# Side-chain replacements in a minibinder against Gar1

The target was the H/ACA RNA-protein complex protein Gar1 from Caldisphaera.

Target sequence: MYNKKGEVLLPVPSNKKLELLGKPRNIIFNYILVNIENKGLKLKINSNVYDSKFNLIGKISDIIGNVNKPYAVVKLSKDKINMNDVFFVEVKRYWNRYHKR

Starting binder sequence: MLELMEKIKKEFENLDAKDKEEKEKLIKLLEDFMKKLKEFVKENDKENALFDIKLFAHSIRDVIKEPKDNDEFKKKILKIIDAILKFIKEELKQ

This is the structural model for those sequences.
Amino acid sequence: MYNKKGEVLLPVPSNKKLELLGKPRNIIFNYILVNIENKGLKLKINSNVYDSKFNLIGKISDIIGNVNKPYAVVKLSKDKINMNDVFFVEVKRYWNRYHKR
Amino acid sequence: MLELMEKIKKEFENLDAKDKEEKEKLIKLLEDFMKKLKEFVKENDKENALFDIKLFAHSIRDVIKEPKDNDEFKKKILKIIDAILKFIKEELKQ
């Protein structure tokens, strides 16, 4: 379910929303590397990550790479994931971004 | 790199389940090896290999941080070490 901005509206806390994270790239045991395809996304460690069916798959563990090509390291909470999928991340709603105090 | 990692594997195989000091020494040895491996792939411009090494490091840290008896620790760390050995042989052609 999506709002007018194309944001995914799921049963998450009202102060949070899901944003596009990106496609997985590498997997070693219970860690995956995900391309950060949403330019301007402000990721935080421990943010929840969801698959395209909006199932929780894990949490942000680290952010690596460079400013031009960043990657998210996700610690999986599920044994099985679809490496052809697209993932989403829970972020805080930024209603005050233009009121930089 | 392969020869050194095989030596490290043997040390973990022989780890006494109750020898806490030896466990810490082997963990440090493994961490130091991973740093050397990371620098090796960085110097050889193997970007994809660098990402895999970083994921291996996260897996190692996960095993180290969770309290468990030495037998379970040994089993989990040796599984990761075997995966790293395969990676070195196949992806780095060592």

All structures and effects on binding were computed predictions, not measurements.

## Phe51Trp and Ala83Glu

By the model, this mutant was about as likely to bind as the starting binder, which remained the parent sequence. In binder helix 3, Trp51 kept phenylalanine's contacts with target Leu33, Ile64 and Tyr71, exchanging Arg25 for Gly65. In helix 4, Glu83 lay against target Phe29, as alanine had. Together, the larger side chains offered no evident advantage.

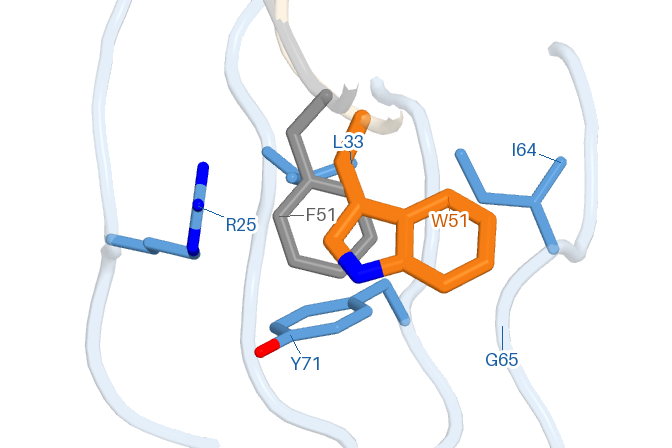
Phe51Trp near target Leu33, Ile64 and Tyr71, with the old side chain gray, the new orange and target residues blue. Each close-up shows one of several predicted models, with close polar atoms joined by dashes; the discussion ignores those that don't recur across predictions.

## Leu55Arg and His58Glu

These helix 3 replacements made predicted binding far less likely, and the mutant could not be placed reliably. Leu55 had rested on target Asn26, Ile27, Ile28, Leu33 and Val73, while His58 had hydrogen-bonded to target Asp62. Arginine probably suited that largely nonpolar patch poorly, and glutamate may have repelled the aspartate.

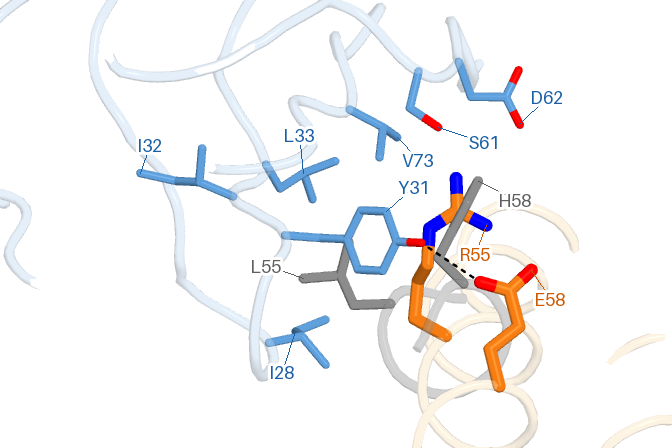
Leu55Arg and His58Glu near target Ile28, Leu33 and Asp62.

## Lys54Gln and Leu55Ile

The model judged this mutant less likely to bind and left its position uncertain. Lys54 had only grazed target Ile64, so suspicion fell on isoleucine, which branches closer to the backbone than leucine and may have fitted less well. The two effects were not separated.

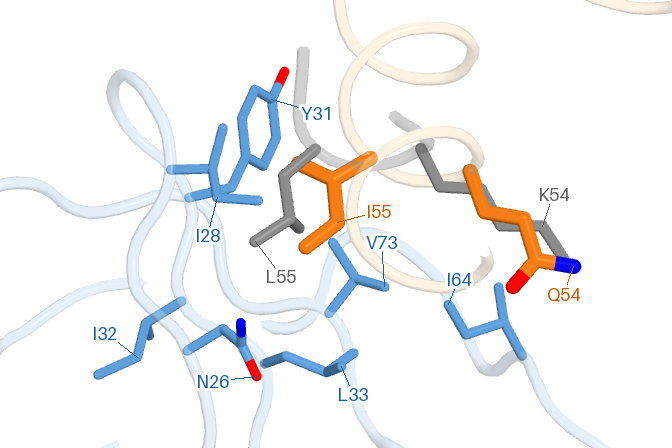
Lys54Gln and Leu55Ile near target Ile28, Leu33 and Ile64.

## Asn48Ala and Leu55Met

Binding became far less likely in the prediction, with no dependable complex. Alanine could not supply the side-chain hydrogen bond from binder Asn48 to target Arg25, and flexible methionine, although hydrophobic, may have matched leucine's site poorly.

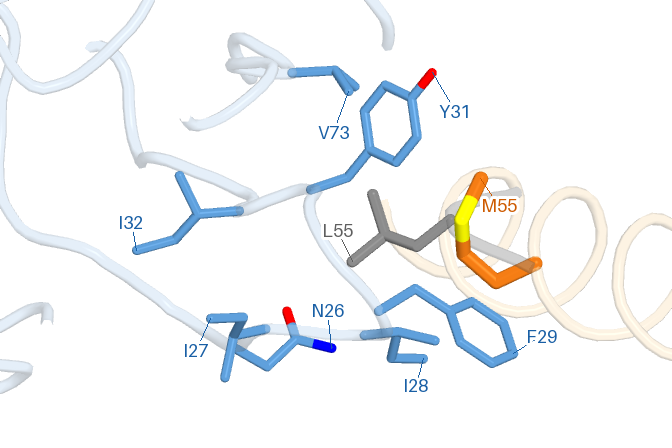
Leu55Met near target Asn26, Ile28 and Val73.

## Phe51Pro

This single replacement made binding more likely, by the model, and entered the parent sequence. Of phenylalanine's target partners, proline retained only Tyr71. Elsewhere, binder Asn48 gained a backbone hydrogen bond with target Arg25, His58 bonded to target Ser61, and Lys76 met target Phe29. The compact, rigid residue, early in helix 3, may have let the binder settle more favorably.

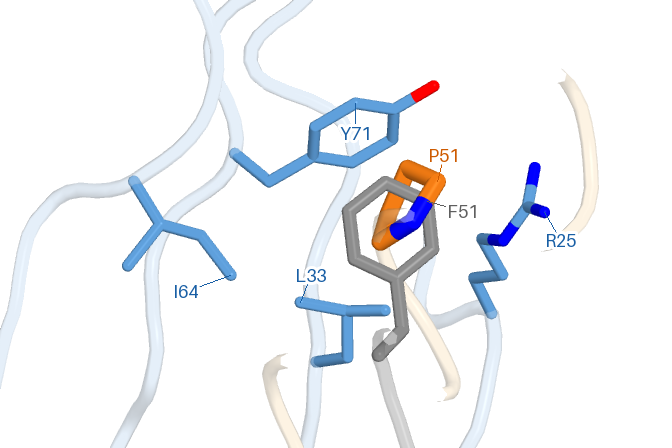
Phe51Pro near target Arg25, Leu33, Ile64 and Tyr71.

## Leu55Ile and Phe56Asn

Compared with the new parent sequence, this mutant was predicted to be far less likely to bind. No trustworthy arrangement emerged. Binder Leu55 and Phe56 had both covered target Ile28, so reshaping one and making the other small and polar probably disrupted hydrophobic packing.

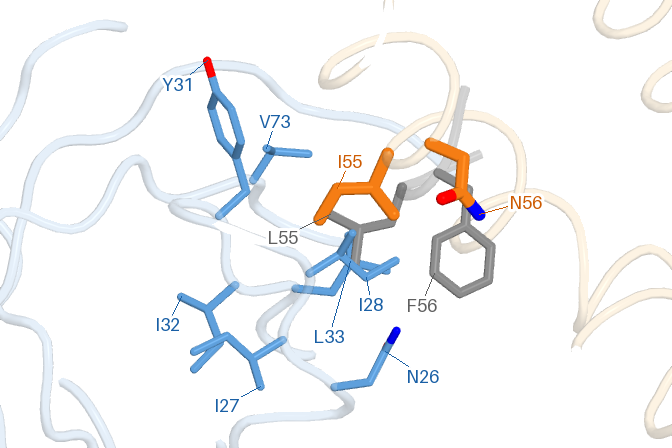
Leu55Ile and Phe56Asn near target Ile27, Ile28 and Leu33.

## Asp62Ser and Pro67Ile

The model rated this mutant more likely to bind, and both replacements were carried forward. Binder Ser62 touched and hydrogen-bonded to target Tyr31, just as aspartate had, while loop position 67 made no persistent target contact before or after. These contacts did not explain the gain.

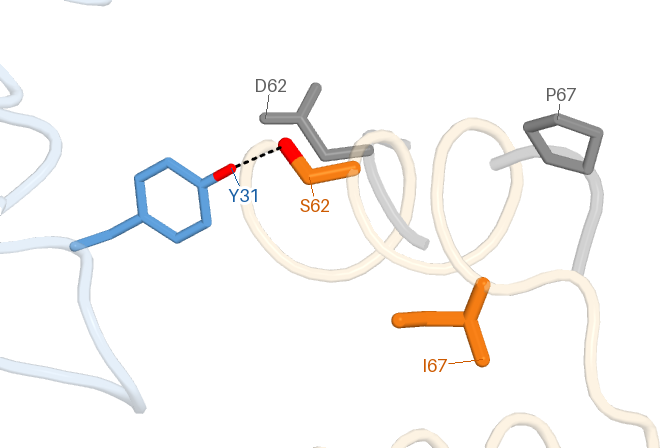
Asp62Ser and Pro67Ile, shown with target Tyr31.

## Asp52Thr, Ser59Ile, Ser62Phe and Glu66Asn

Together, these helix 3 replacements left the binder far less likely to bind in the model, and without a reliable orientation. They removed the charges behind two salt bridges, from Asp52 to target Arg25 and from Glu66 to target Lys75. Bulky groups also replaced the serines beside target Ile28 and Tyr31, possibly crowding the interface.

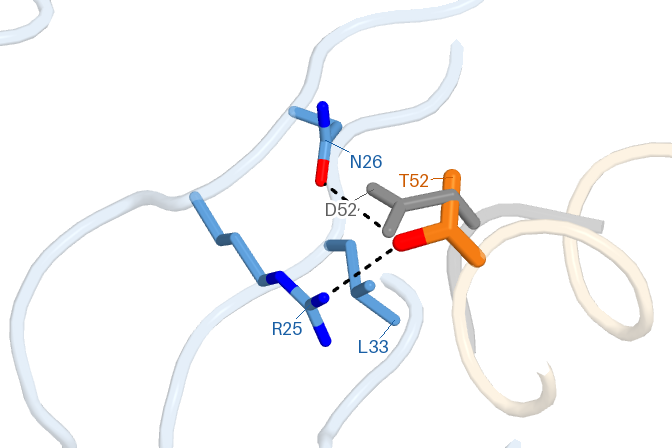
Asp52Thr near target Arg25, Asn26 and Leu33.

## Lys54Pro and Ala83Ser

The predicted likelihood of binding fell. Pro54 still contacted target Ile64, and Ser83, like alanine, only brushed target Ile28. Although new contacts formed elsewhere, binder Leu55 lost target Val73, and Ser62 lost its hydrogen bond to target Tyr31. Proline lacks a backbone amide hydrogen and, a turn deeper into the helix than Pro51, may have distorted it.

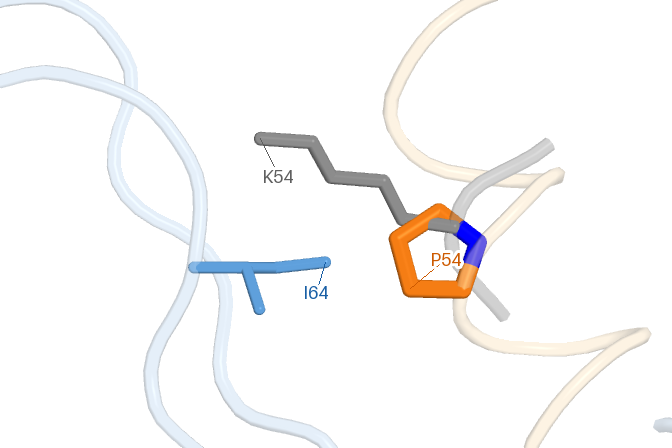
Lys54Pro beside target Ile64.

## Lys74Ser and Ala83Glu

This helix 4 mutant was less likely to bind, by the model. Position 74 had no lasting target contact in either form. Glu83 reached further onto target Ile28, while binder Leu55 lost target Val73. Placing a charge against isoleucine might have been costly, but the same replacement had been tolerated alongside Phe51Trp, leaving the cause uncertain.

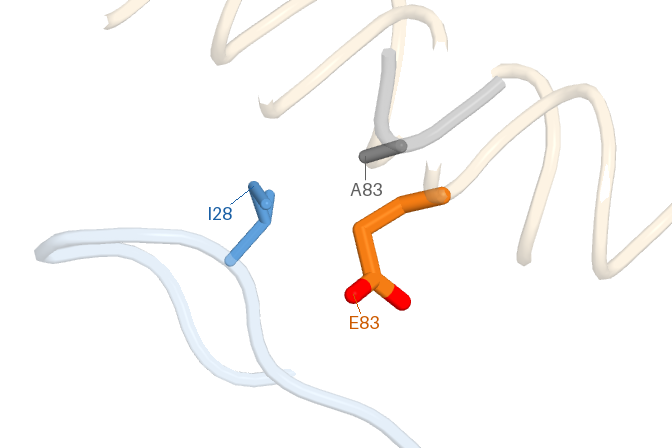
Ala83Glu beside target Ile28.

## Pro51Leu and Glu66Asp

Modelled binding was far less likely, and the complex was poorly defined. Pro51 had by now rested against target Leu33 and Tyr71, a fit that leucine may have disturbed. Asp66 kept glutamate's charge but shortened its reach toward target Lys75. Either change could have been responsible.

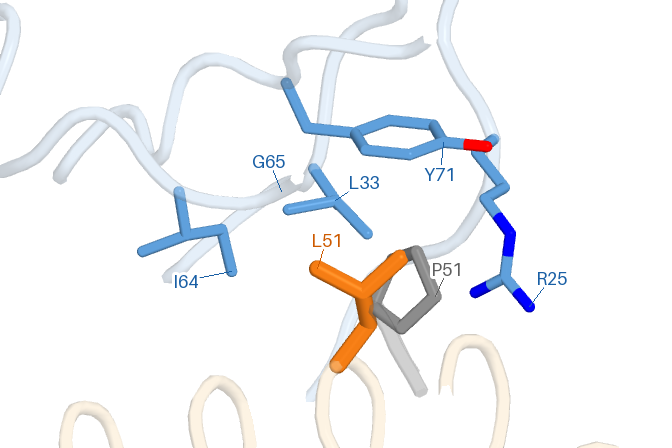
Pro51Leu near target Leu33, Ile64 and Tyr71.

## Asn48Asp, Ala49Tyr, His58Tyr and Lys79Glu

Predicted to be more likely to bind, this mutant became the parent sequence. Asp48 kept the backbone hydrogen bond with target Arg25 and traded the other bond to that arginine for a salt bridge with target Lys69. Tyr58 preserved histidine's packing against target Tyr31, Asp62 and Val73, but hydrogen-bonded to target Asp62 instead of Ser61. Tyr49, like alanine, skimmed target Arg25, and position 79 lost contact with target Phe29.

Nearby, binder Ser59 gained a hydrogen bond to the backbone of target Ile28, and Leu55 exchanged target Val73 for Ile32. Better polar pairing plausibly helped, although no single replacement could be credited.

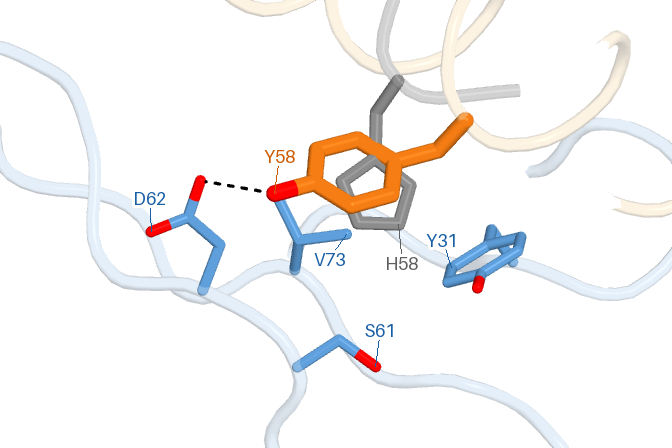
His58Tyr near target Tyr31, Ser61, Asp62 and Val73.

## Pro51Glu, Asp52Ala, Lys54Trp and Ser59Tyr

The model found this combination far less likely to bind and could not settle its placement. Ala52 could not form the salt bridge to target Arg25, and Glu51 introduced charge where proline had met target Leu33 and Tyr71. Large rings at binder positions 54 and 59 may also have crowded target Ile64 and Ile28.

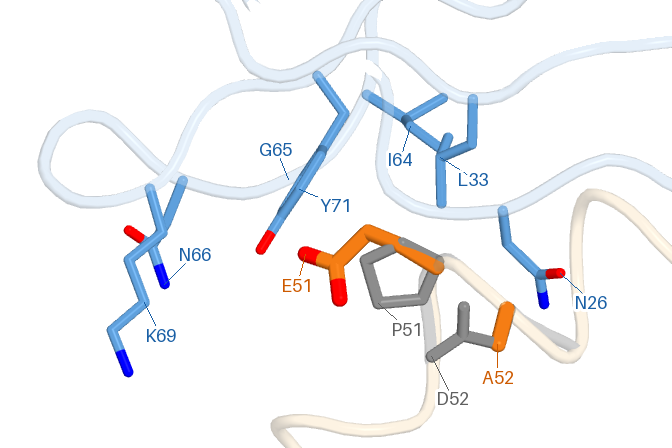
Pro51Glu and Asp52Ala, overlaid on the parent's pose, near target Asn26, Leu33 and Tyr71.

## Asp52Ser and Ser59Asp

Swapping these residues made predicted binding far less likely, with no credible arrangement of the partners. The swap took a carboxylate away from target Arg25 and put one where serine had bonded to the backbone of target Ile28, probably an awkward site for a charge.

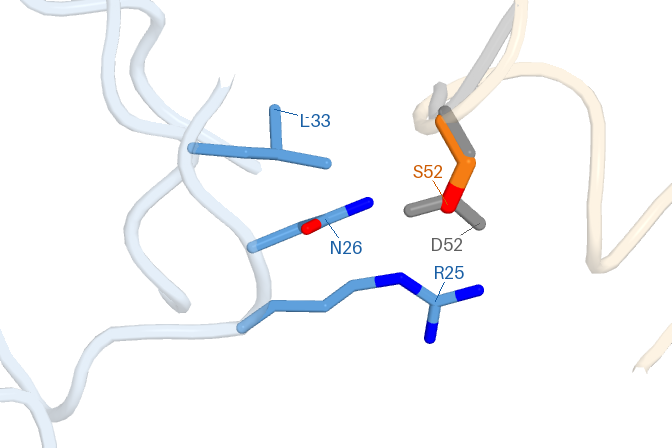
Asp52Ser, superimposed on the parent's pose, near target Arg25, Asn26 and Leu33.

## Glu11Lys and Ala83Gly

The computed likelihood of binding was essentially unchanged, and the parent sequence was retained. Position 11, in helix 1, made no consistent target contact with either charge. Gly83 gave up alanine's marginal contact with target Ile28, which binder Ile80 also lost. New contacts from Pro51 to target Ile64 and Glu66 to target Asn30 may have compensated.

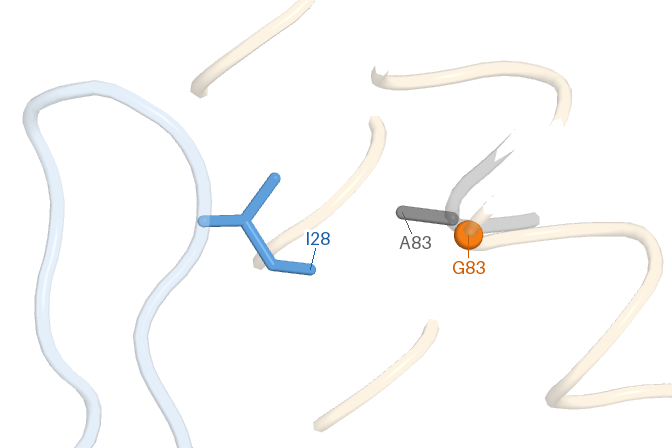
Ala83Gly, shown with target Ile28.

## Phe56Met, Tyr58Arg, Ser59Trp and Val63Trp

This helix 3 mutant was far less likely to bind, according to the model, and its contacts could not be assigned. It lacked the rings that had lain against target Ile28 and Tyr31. Tryptophans may also have been too large where Ser59 had approached the target backbone and Val63 had met target Phe29.

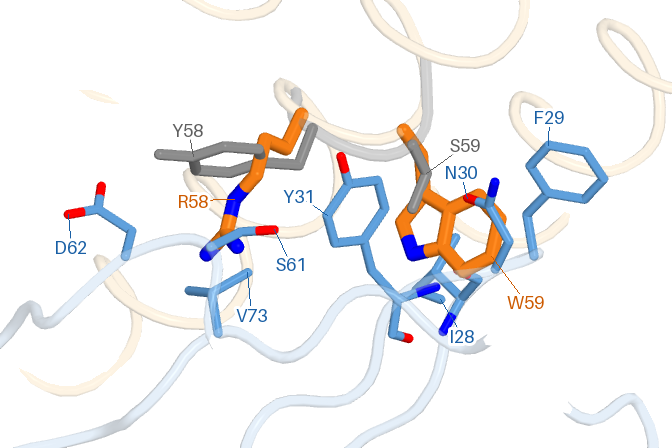
Ser59Trp and Tyr58Arg, laid onto the parent's pose, near target Ile28, Tyr31 and Asp62.

## Asp52Phe and Leu55Val

The modelled likelihood of binding dropped sharply. Phe52 lay against target Arg25, Asn26 and Leu33 but could not replace the salt bridge. The shorter Val55 kept target Ile28 and Leu33 and gained Val73, while losing Asn26, Ile27, Tyr31 and Ile32. Binder Asp48 also lost its backbone hydrogen bond. The new packing apparently could not offset these losses.

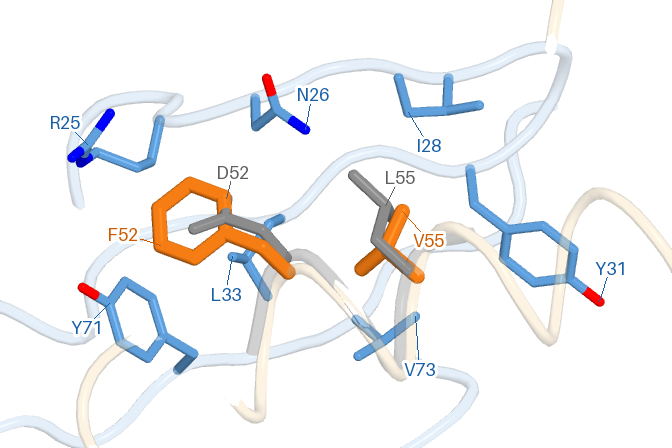
Asp52Phe and Leu55Val near target Arg25, Ile28 and Leu33.

## Leu55Ala

On its own, this replacement made binding far less likely, by the model. Leucine had spanned target strand residues Asn26, Ile27, Ile28, Tyr31, Ile32 and Leu33, whereas alanine's methyl group scarcely reached Ile28. This isolated the importance of Leu55 and suggested that disturbed packing had contributed to the earlier setbacks involving it.

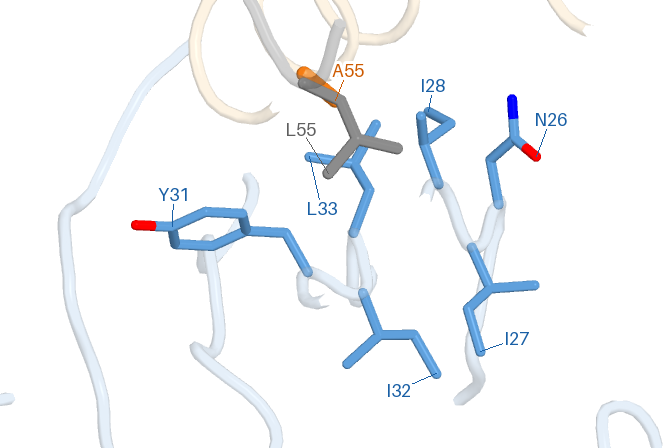
Leu55Ala near target Asn26, Ile28, Tyr31 and Leu33.

## The resulting binder and the preferences of Gar1

The best design combined Asn48Asp, Ala49Tyr, Phe51Pro, His58Tyr, Asp62Ser, Pro67Ile and Lys79Glu. It had a confidently predicted interface and, by the model, was far more likely to bind than the starting binder.

Final sequence: MLELMEKIKKEFENLDAKDKEEKEKLIKLLEDFMKKLKEFVKENDKEDYLPDIKLFAYSIRSVIKEIKDNDEFKKKILEIIDAILKFIKEELKQ

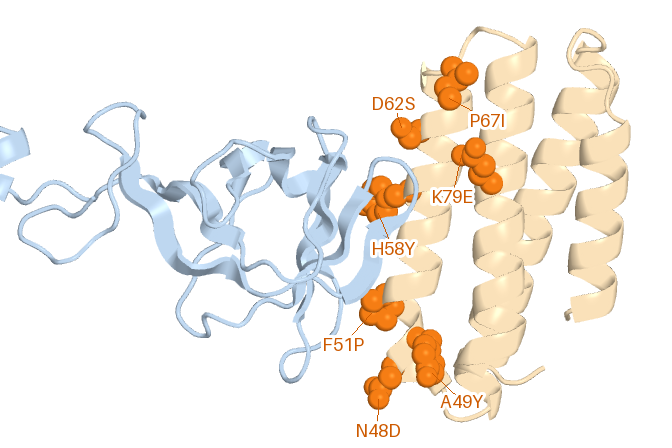
The final complex, with Gar1 pale blue, the binder pale orange and side chains differing from the start as orange spheres.

The predictions favored an interface carried by binder helix 3, with leucine at 55 on the target's hydrophobic strands and compact proline at 51 against target Tyr71. Support for other positions came from contacts and combined replacements. It pointed to aromatic rings at 56 and 58, small hydrogen-bonding residues at 59 and 62, and acidic residues at 48, 52 and 66, facing target Lys69, Arg25 and Lys75, respectively. Binder Val63, Ile67 and Lys76 added packing around target Phe29.

The predictions disfavored every mutant that replaced Leu55, even conservatively. They also went against combinations that removed the charge at 52, enlarged Ser59 or put proline at 54.